Fitting a minibinder to a DUF5405 domain

How do you cover a greasy patch of protein when charged residues sit along its rim? That is the problem posed by this site on a DUF5405 domain-containing protein, where mostly helical surfaces present leucine, isoleucine, valine and phenylalanine beside lysine and glutamate. Our binder has 93 residues and meets the site with its third and fourth helices. Every structure and binding effect here is inferred by computation, and none is measured.

Target: MSIHIEINNQYVITSDRYQFILQEKKTATSGKNEGKEWLDVVGYYPTIPKLISGLVLHDLLTSDLTGFAALEARIERMGKQCLDAFK

Starting binder: DEEKEELRRKFEEKIELMRELVENNPELEGLDVDEFVEEFKEVFEKYIENPDDDSYVELMLSMFRILARMAKKYGVSIRALLRLFERIFIVLS

Co-folded model of the target and the binder:
């Protein structure tokens, strides 16, 4: 049985017979393909808890955050969204 | 018990790697490595008491909070701390 979980309309989590797969939704922002969506693989993880750690890390590293208040808020929001998604 | 002692050994290895990586990273100059390490030890021991999936997510969040707090307190790069975290807990785990 495979899983399919979306988080914050930004991330898709699936599985194969070996591991869990974290993907990030991308959207073209210019050119003839503007608005087209696709999924980029962020990483492969042996467990859901490790995938969640990788997801939050990736999100923080790639977000355009200004200031510590924004950083702290992002950590709390992503943590809550991840906890809620796997309930 | 034996599972908890194995977790302790793994976390102690991560603590030692953490010290080494902080001490060898110029971007983290000024960070009090002893304070940094002790913050992590505290949350690791809490997790070891009840090591389940929900507690692991809470451990992960606690670790990111430590990184944010240390970046704020010592004026060191949050990106450098996040990359150190990635190396220790994502790549080498």
């Amino acid at each position: 049985m495979s899983i399919h979980i979306e988080i914050n309309n930004q991330y898709v989590i699936t599985s194969d017979r070996y591991q869990f797969i974290l993907q990030e939704k991308k959207t073209a922002t210019s050119g003839k393909n503007e608005g087209k969506e696709w999924l980029d693989v962020v990483g492969y993880y042996p467990t859901i808890p490790k995938l969640i750690s990788g997801l939050v890390l990736h999100d923080l590293l790639t977000s355009d955050l200004t200031g510590f208040a924004a950083l702290e808020a992002r950590i709390e929001r992503m943590g809550k969204q991840c906890l809620d998604a796997f309930k | 018990d034996e599972e908890k002692e194995e977790l302790r050994r793994k976390f102690e290895e991560k603590i030692e790697l953490m010290r080494e990586l902080v001490e060898n990273n110029p971007e983290l100059e000024g960070l009090d490595v002893d304070e940094f390490v002790e913050e992590f030890k505290e949350v690791f021991e809490k997790y070891i008491e009840n090591p389940d999936d929900d507690s692991y997510v809470e451990l992960m969040l606690s670790m990111f909070r430590i990184l944010a707090r240390m970046a704020k307190k010592y004026g060191v790069s949050i990106r450098a701390l996040l990359r150190l975290f990635e190396r220790i807990f994502i790549v080498l785990s």

Each mutant is compared with the working design, the best so far. Replacements are always in the binder, and the residues they touch are the target's.

Problem: Can E58→Q with F64→M be regarded as beneficial? Both are on helix 3, where E58 grazes the target's L83 and F64 rests on its V56, L57, L60 and I75.

Solution: Yes, the predicted benefit is large, and this mutant becomes the working design. Q58 still only grazes L83, while M64 lies against the target's S53, L57 and I75. Binder L61 also reaches target V56. Flexible methionine may let the helix settle better than a rigid ring does, though the two replacements cannot be separated.

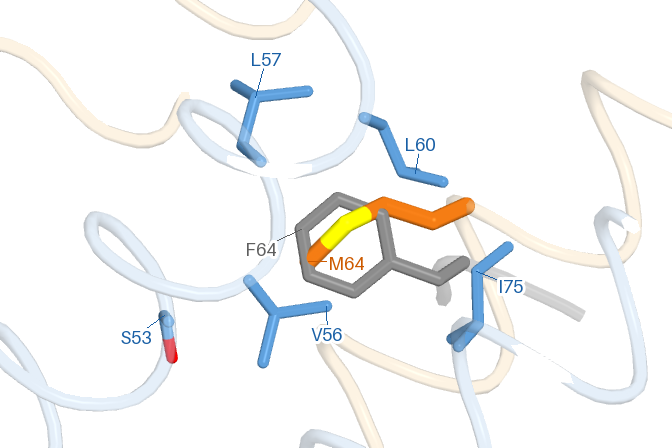
F64→M beside target S53, V56, L57, L60 and I75, with the old side chain gray, the new one orange and the target's residues blue. Dashes in these pictures mark polar contacts in a single prediction; the text goes by what most predictions agree on, which may be fewer bonds.

Problem: If I introduce I78→V and S93→D, does binding go down? I78, on helix 4, touches the target's L65 and F68, and the terminal S93 brushes its K50.

Solution: No, predicted binding holds steady, and the working design stays. V78 touches target L65 and L71, and D93 forms a salt bridge with K50. An exposed ion pair at a chain end may be worth little.

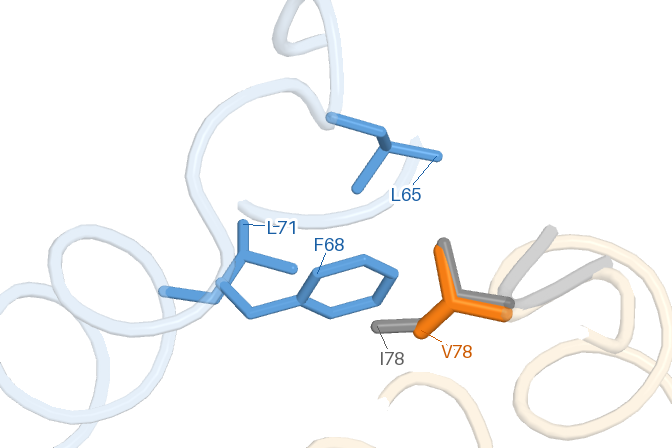
I78→V with target L65, F68 and L71.

Problem: What do K72→R and I78→V do to the strength of the complex? K72, on helix 3, shares the target's F68 with I78.

Solution: They weaken it in the model. R72 adds a salt bridge to target E72 and V78 touches G67 and F68, but binder L61 loses target V56 and I75. Since V78 was tolerated before, suspicion falls on the arginine, which may pull the helix out of place.

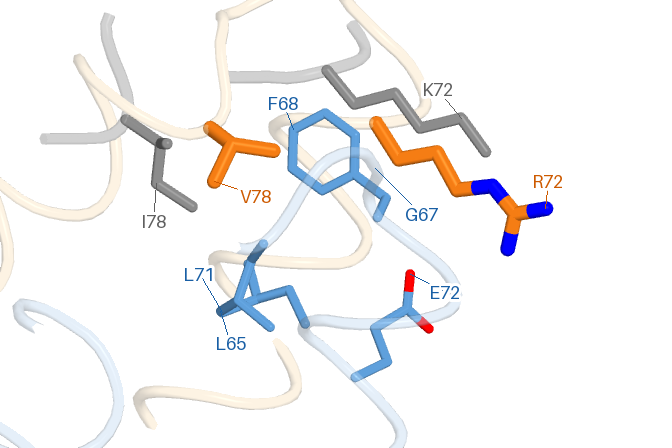
K72→R and I78→V near target L65, G67, F68, L71 and E72.

Problem: Is the mutant with M60→L and A71→L predicted to bind more strongly? On helix 3, M60 meets the target's S53 and A71 just reaches its F68.

Solution: No, it appears to bind far more weakly. The model cannot place the binder with confidence, so there are no contacts to explain why.

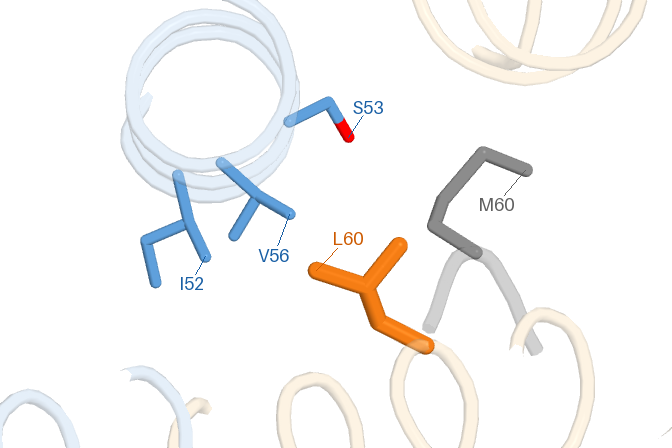
M60→L with target I52, S53 and V56.

Problem: Are A71→L and L92→F together tighter, looser or the same? A71 skims the target's F68, while L92 on helix 4 has no lasting contact.

Solution: Much looser, by prediction. L71 presses on target F68 and F92 brushes K50, but binder L61 and M64 lose target I75 and S53 respectively. With leucine at 71 in two poor mutants, that position may have little room.

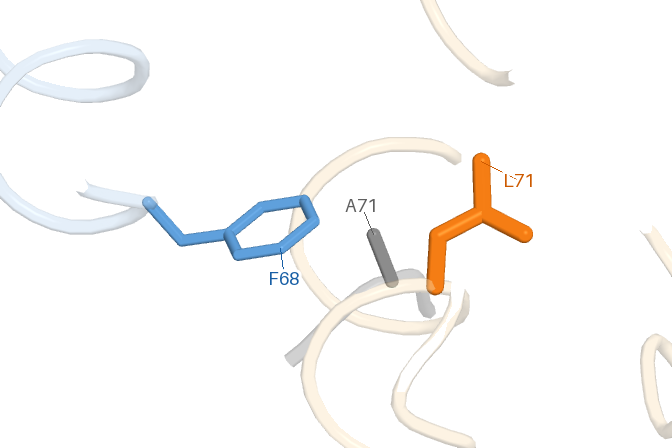
A71→L beside target F68, with the old binder laid onto the new pose.

Problem: If the working design acquires D53→R and L82→W, which way would binding move? D53, on helix 3, touches the target's P49, and L82, on helix 4, sits on its L57, L60 and L61.

Solution: Sharply downward, most likely. R53 adds a hydrogen bond to the target's F86 backbone and W82 additionally reaches L71, yet binder Y56 and R79 lose target K50 and L65. The larger side chains may prop the surfaces apart.

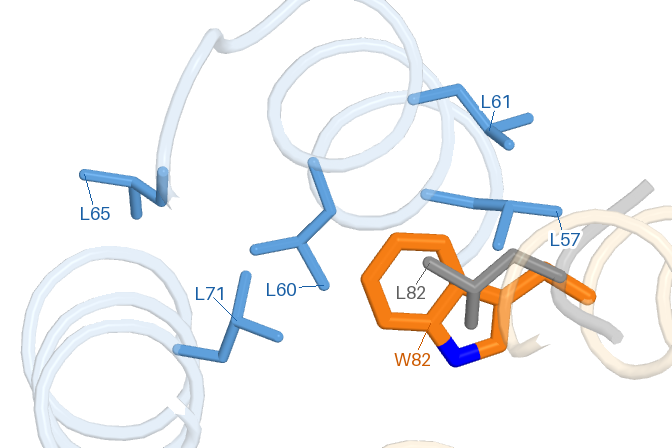
L82→W among target L57, L60, L61, L65 and L71.

Problem: Can L82→M with R83→G be regarded as beneficial? L82 covers the target's three clustered leucines, and its neighbor R83 leans on one, L61.

Solution: No, the pair is predicted to be inconsequential and is not kept. M82 holds all three leucines, while G83 has no lasting contact. Methionine seems a fair substitute for leucine here, and the arginine looks dispensable.

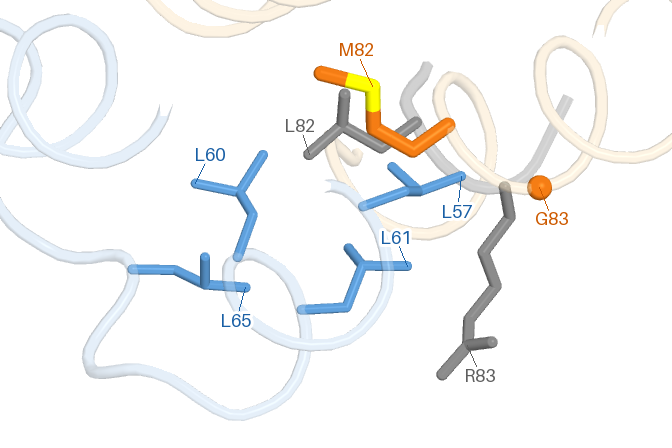
L82→M and R83→G near target L57, L60, L61 and L65.

Problem: If I introduce D53→L and I78→M, does binding go down? D53 lies against the target's P49, and I78 against its L65 and F68.

Solution: Yes, predicted binding drops steeply. L53 spreads over target I48, P49, I52 and F86, while M78 trades its partners for L71. Binder V57 and L61 lose target P49 and V56 respectively, so the new greasy contacts may come at the cost of the existing fit.

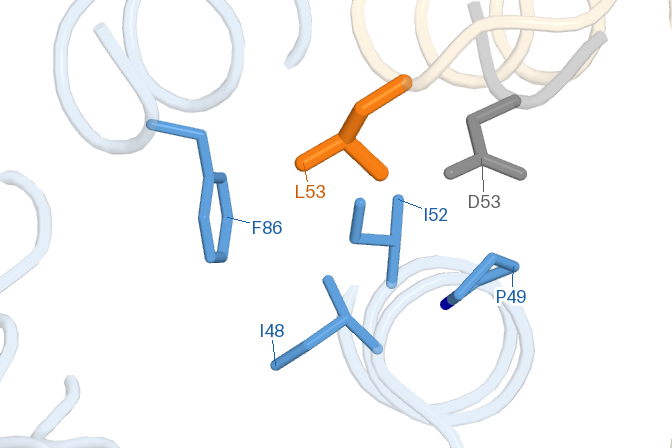
D53→L among target I48, P49, I52 and F86.

Problem: What do M60→Q and R79→V do to the complex? M60 touches the target's S53. R79, on helix 4, touches its L65 and hydrogen-bonds to its L61 backbone.

Solution: They weaken it greatly in the model, leaving no reliable arrangement. Valine cannot make that side-chain hydrogen bond and glutamine is more polar than methionine, so either could be responsible.

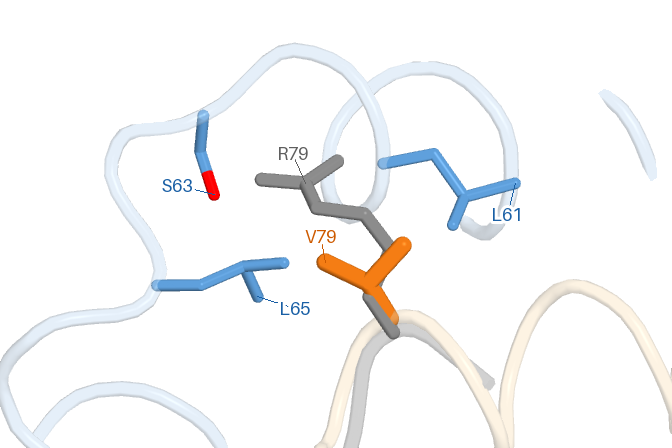
R79→V near target L61, S63 and L65, with the mutant laid onto the earlier design's pose.

Problem: Is the mutant with L82→R and E86→R predicted to bind more strongly? Both old residues, on helix 4, touch the target's L57, and L82 also covers its L60 and L61.

Solution: No, it appears weaker. R82 hydrogen-bonds to the target's backbone at L60 and S63, and both arginines touch its L61. Those bonds probably do not repay putting charge on a leucine patch.

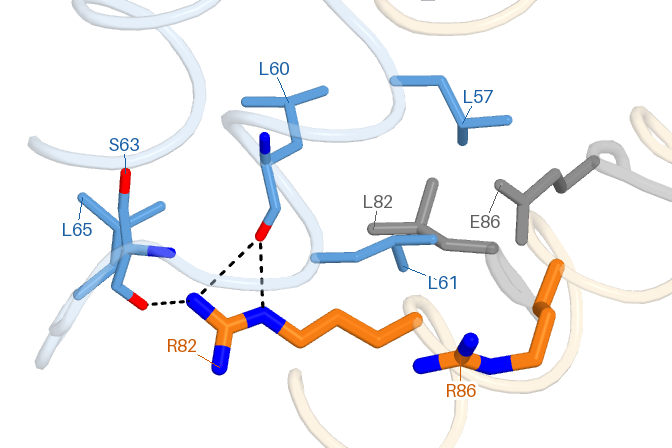
L82→R and E86→R with target L57, L60, L61, S63 and L65.

Problem: Are L61→H and F85→R together tighter, looser or the same? L61, on helix 3, nestles against the target's V56, I75 and G79, while F85, on helix 4, grazes its L57.

Solution: Far looser in the prediction, with no dependable placement of the binder. Both replacements bring polar groups to a nonpolar surface, a plausible cause that the model cannot confirm.

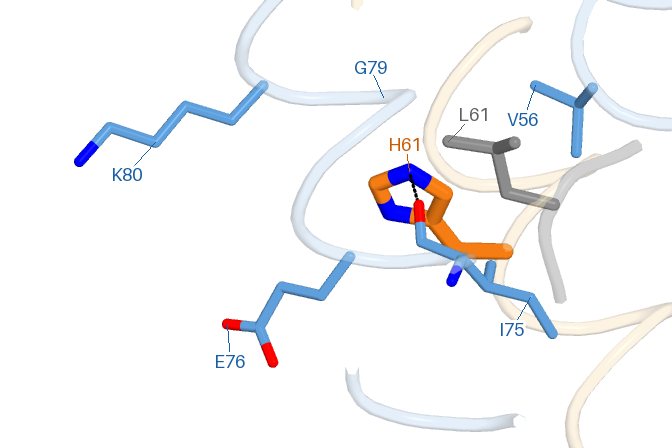
L61→H near target V56, I75, E76, G79 and K80.

Problem: If the working design acquires D54→E and A71→N, which way would binding move? On helix 3, D54 brushes the target's L83 and A71 its F68.

Solution: Far downward, most likely. E54 has no lasting contact and N71 grazes target L71. These small shifts do not explain the loss, although this is another poor mutant with something larger than alanine at 71.

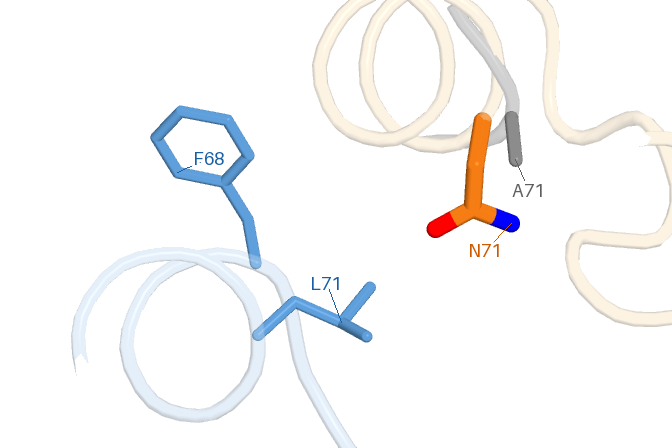
A71→N beside target F68 and L71.

Problem: Can L61→E with R65→K be regarded as beneficial? L61 covers the target's V56, I75 and G79, and R65, a turn along helix 3, lies on its E72 and I75.

Solution: No, the pair is predicted to be detrimental. K65 forms a salt bridge with target E76, but E61 puts a negative charge near that same glutamate. Repulsion and lost hydrophobic packing at 61 are the likely costs.

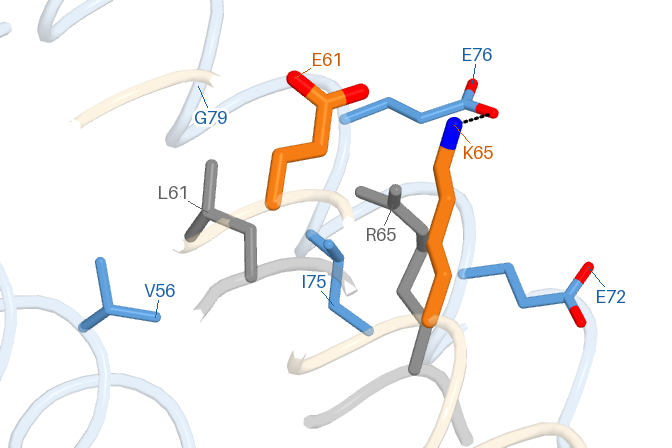
L61→E and R65→K with target V56, E72, I75, E76 and G79.

Problem: If I introduce M64→W and R65→H, does binding go down? M64 touches the target's S53, L57 and I75, and R65 its E72 and I75.

Solution: Yes, predicted binding drops a long way. W64 adds target V56 and H65 hydrogen-bonds to E72 and E76, but binder L61 loses target V56 and I75. A ring at 64 may crowd out that leucine, consistent with the earlier gain when phenylalanine was replaced.

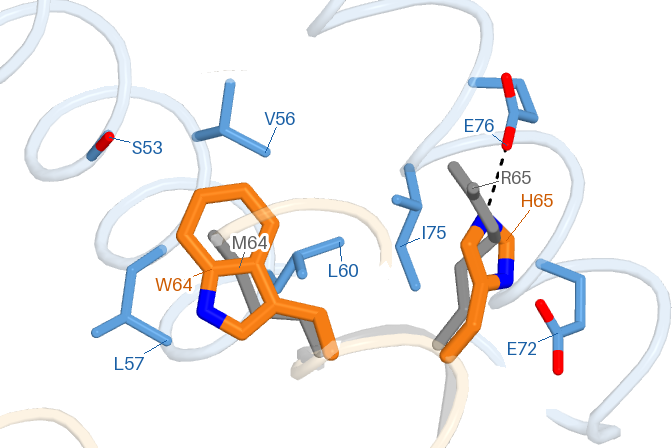
M64→W and R65→H with target S53, V56, L57, L60, E72, I75 and E76.

Problem: What do A68→W and I90→K do to the complex? A68, on helix 3, lightly touches the target's F68, L71 and E72, and I90, on helix 4, rests on its S53.

Solution: They weaken it severely in the prediction, and no trustworthy pose emerges. Tryptophan may be too big for the space, or lysine may be a poor substitute for a nonpolar contact.

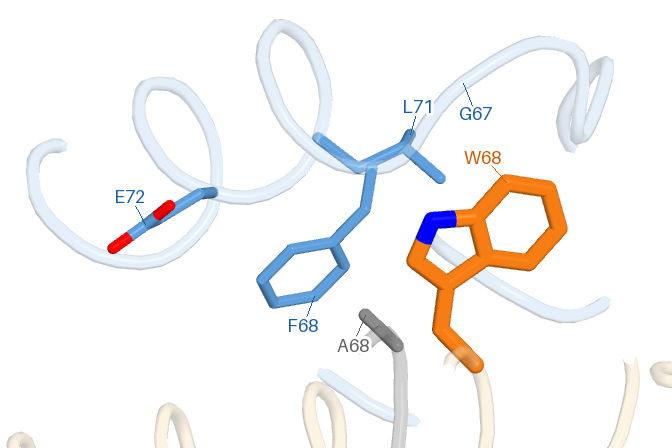
A68→W near target G67, F68, L71 and E72.

Problem: Is the mutant with R65→K and A68→I predicted to bind more strongly? R65 lies on the target's E72 and I75, and A68 only skims its F68, L71 and E72.

Solution: Yes, it appears stronger and becomes the working design. I68 fits against target F68, L71, E72 and I75. K65 keeps arginine's contacts and adds a salt bridge to E76, while binder R69 pairs with target E72. Isoleucine probably fills a gap that alanine leaves and tryptophan overfills, though lysine may share the credit.

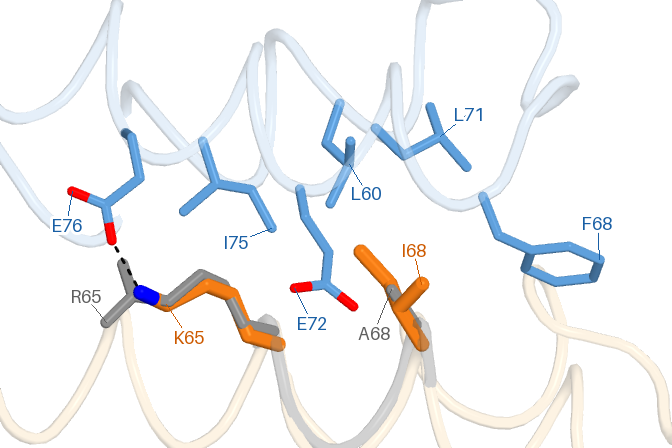
R65→K and A68→I with target L60, F68, L71, E72, I75 and E76.

Problem: Are F85→Y and I90→F together tighter, looser or the same? F85 now rests on the target's L57, and I90 on its S53 and G54.

Solution: The same, by prediction, so neither is kept. Y85 holds L57, and F90 additionally reaches target Y45, K50 and L57. This edge seems to accept rings without rewarding them.

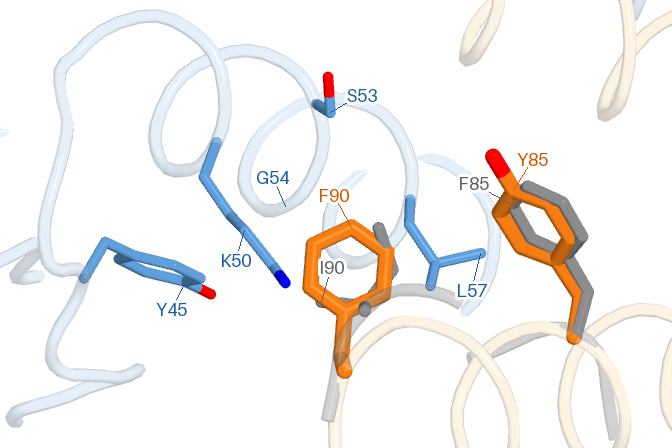
F85→Y and I90→F with target Y45, K50, S53, G54 and L57.

Problem: If the working design acquires R69→Q and S93→G, which way would binding move? R69, on helix 3, forms a salt bridge with the target's E72, and S93 brushes its K50.

Solution: Probably nowhere, so the working design stays. Q69 hydrogen-bonds to E72, and the G93 backbone to K50. A neutral polar partner seems to serve this glutamate about as well as a charged one.

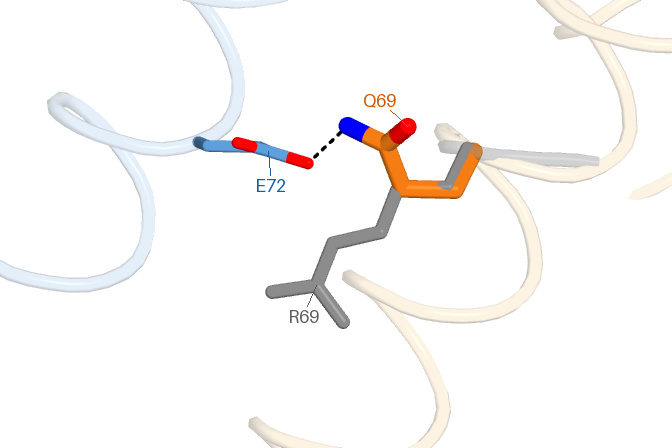
R69→Q beside target E72.

The best design overall carries E58→Q, F64→M, R65→K and A68→I. It has a confidently modelled interface and is predicted to bind far better than the start.

Final binder: DEEKEELRRKFEEKIELMRELVENNPELEGLDVDEFVEEFKEVFEKYIENPDDDSYVQLMLSMMKILIRMAKKYGVSIRALLRLFERIFIVLS

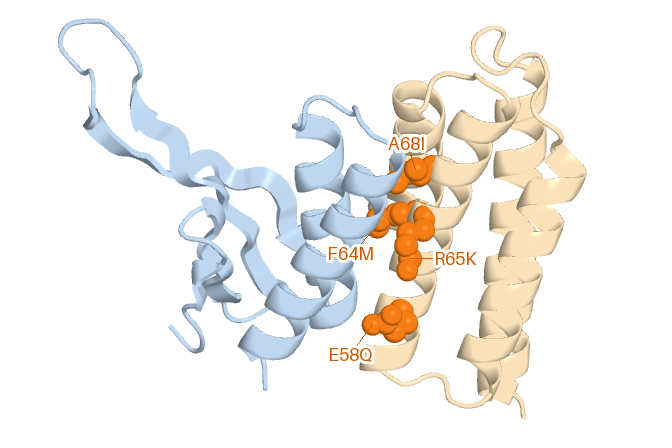
The final complex, with the target pale blue, the binder pale orange and the side chains that differ from the start as orange spheres.

So what does this target want? The predictions favor medium-sized nonpolar side chains through the center: binder L61 on target V56 and I75, M64 on S53 and L57, I68 on F68, L71 and I75, and leucine or methionine at 82 on the leucine cluster. Around them, they favor binder K65 paired with target E76, R79 bonded to the target's L61 backbone, and keeping D53, M60, A71 and K72. Binder positions 69, 83 and 93 look forgiving, and 85 and 90 accept aromatic rings.

The predictions disfavor tryptophan at binder positions 64, 68 and 82, polar or charged groups at 61 and 82, and extra bulk at 71. Every replacement came in a pair, so these preferences are inferences, but added contacts repeatedly fail to help when the central packing is disturbed.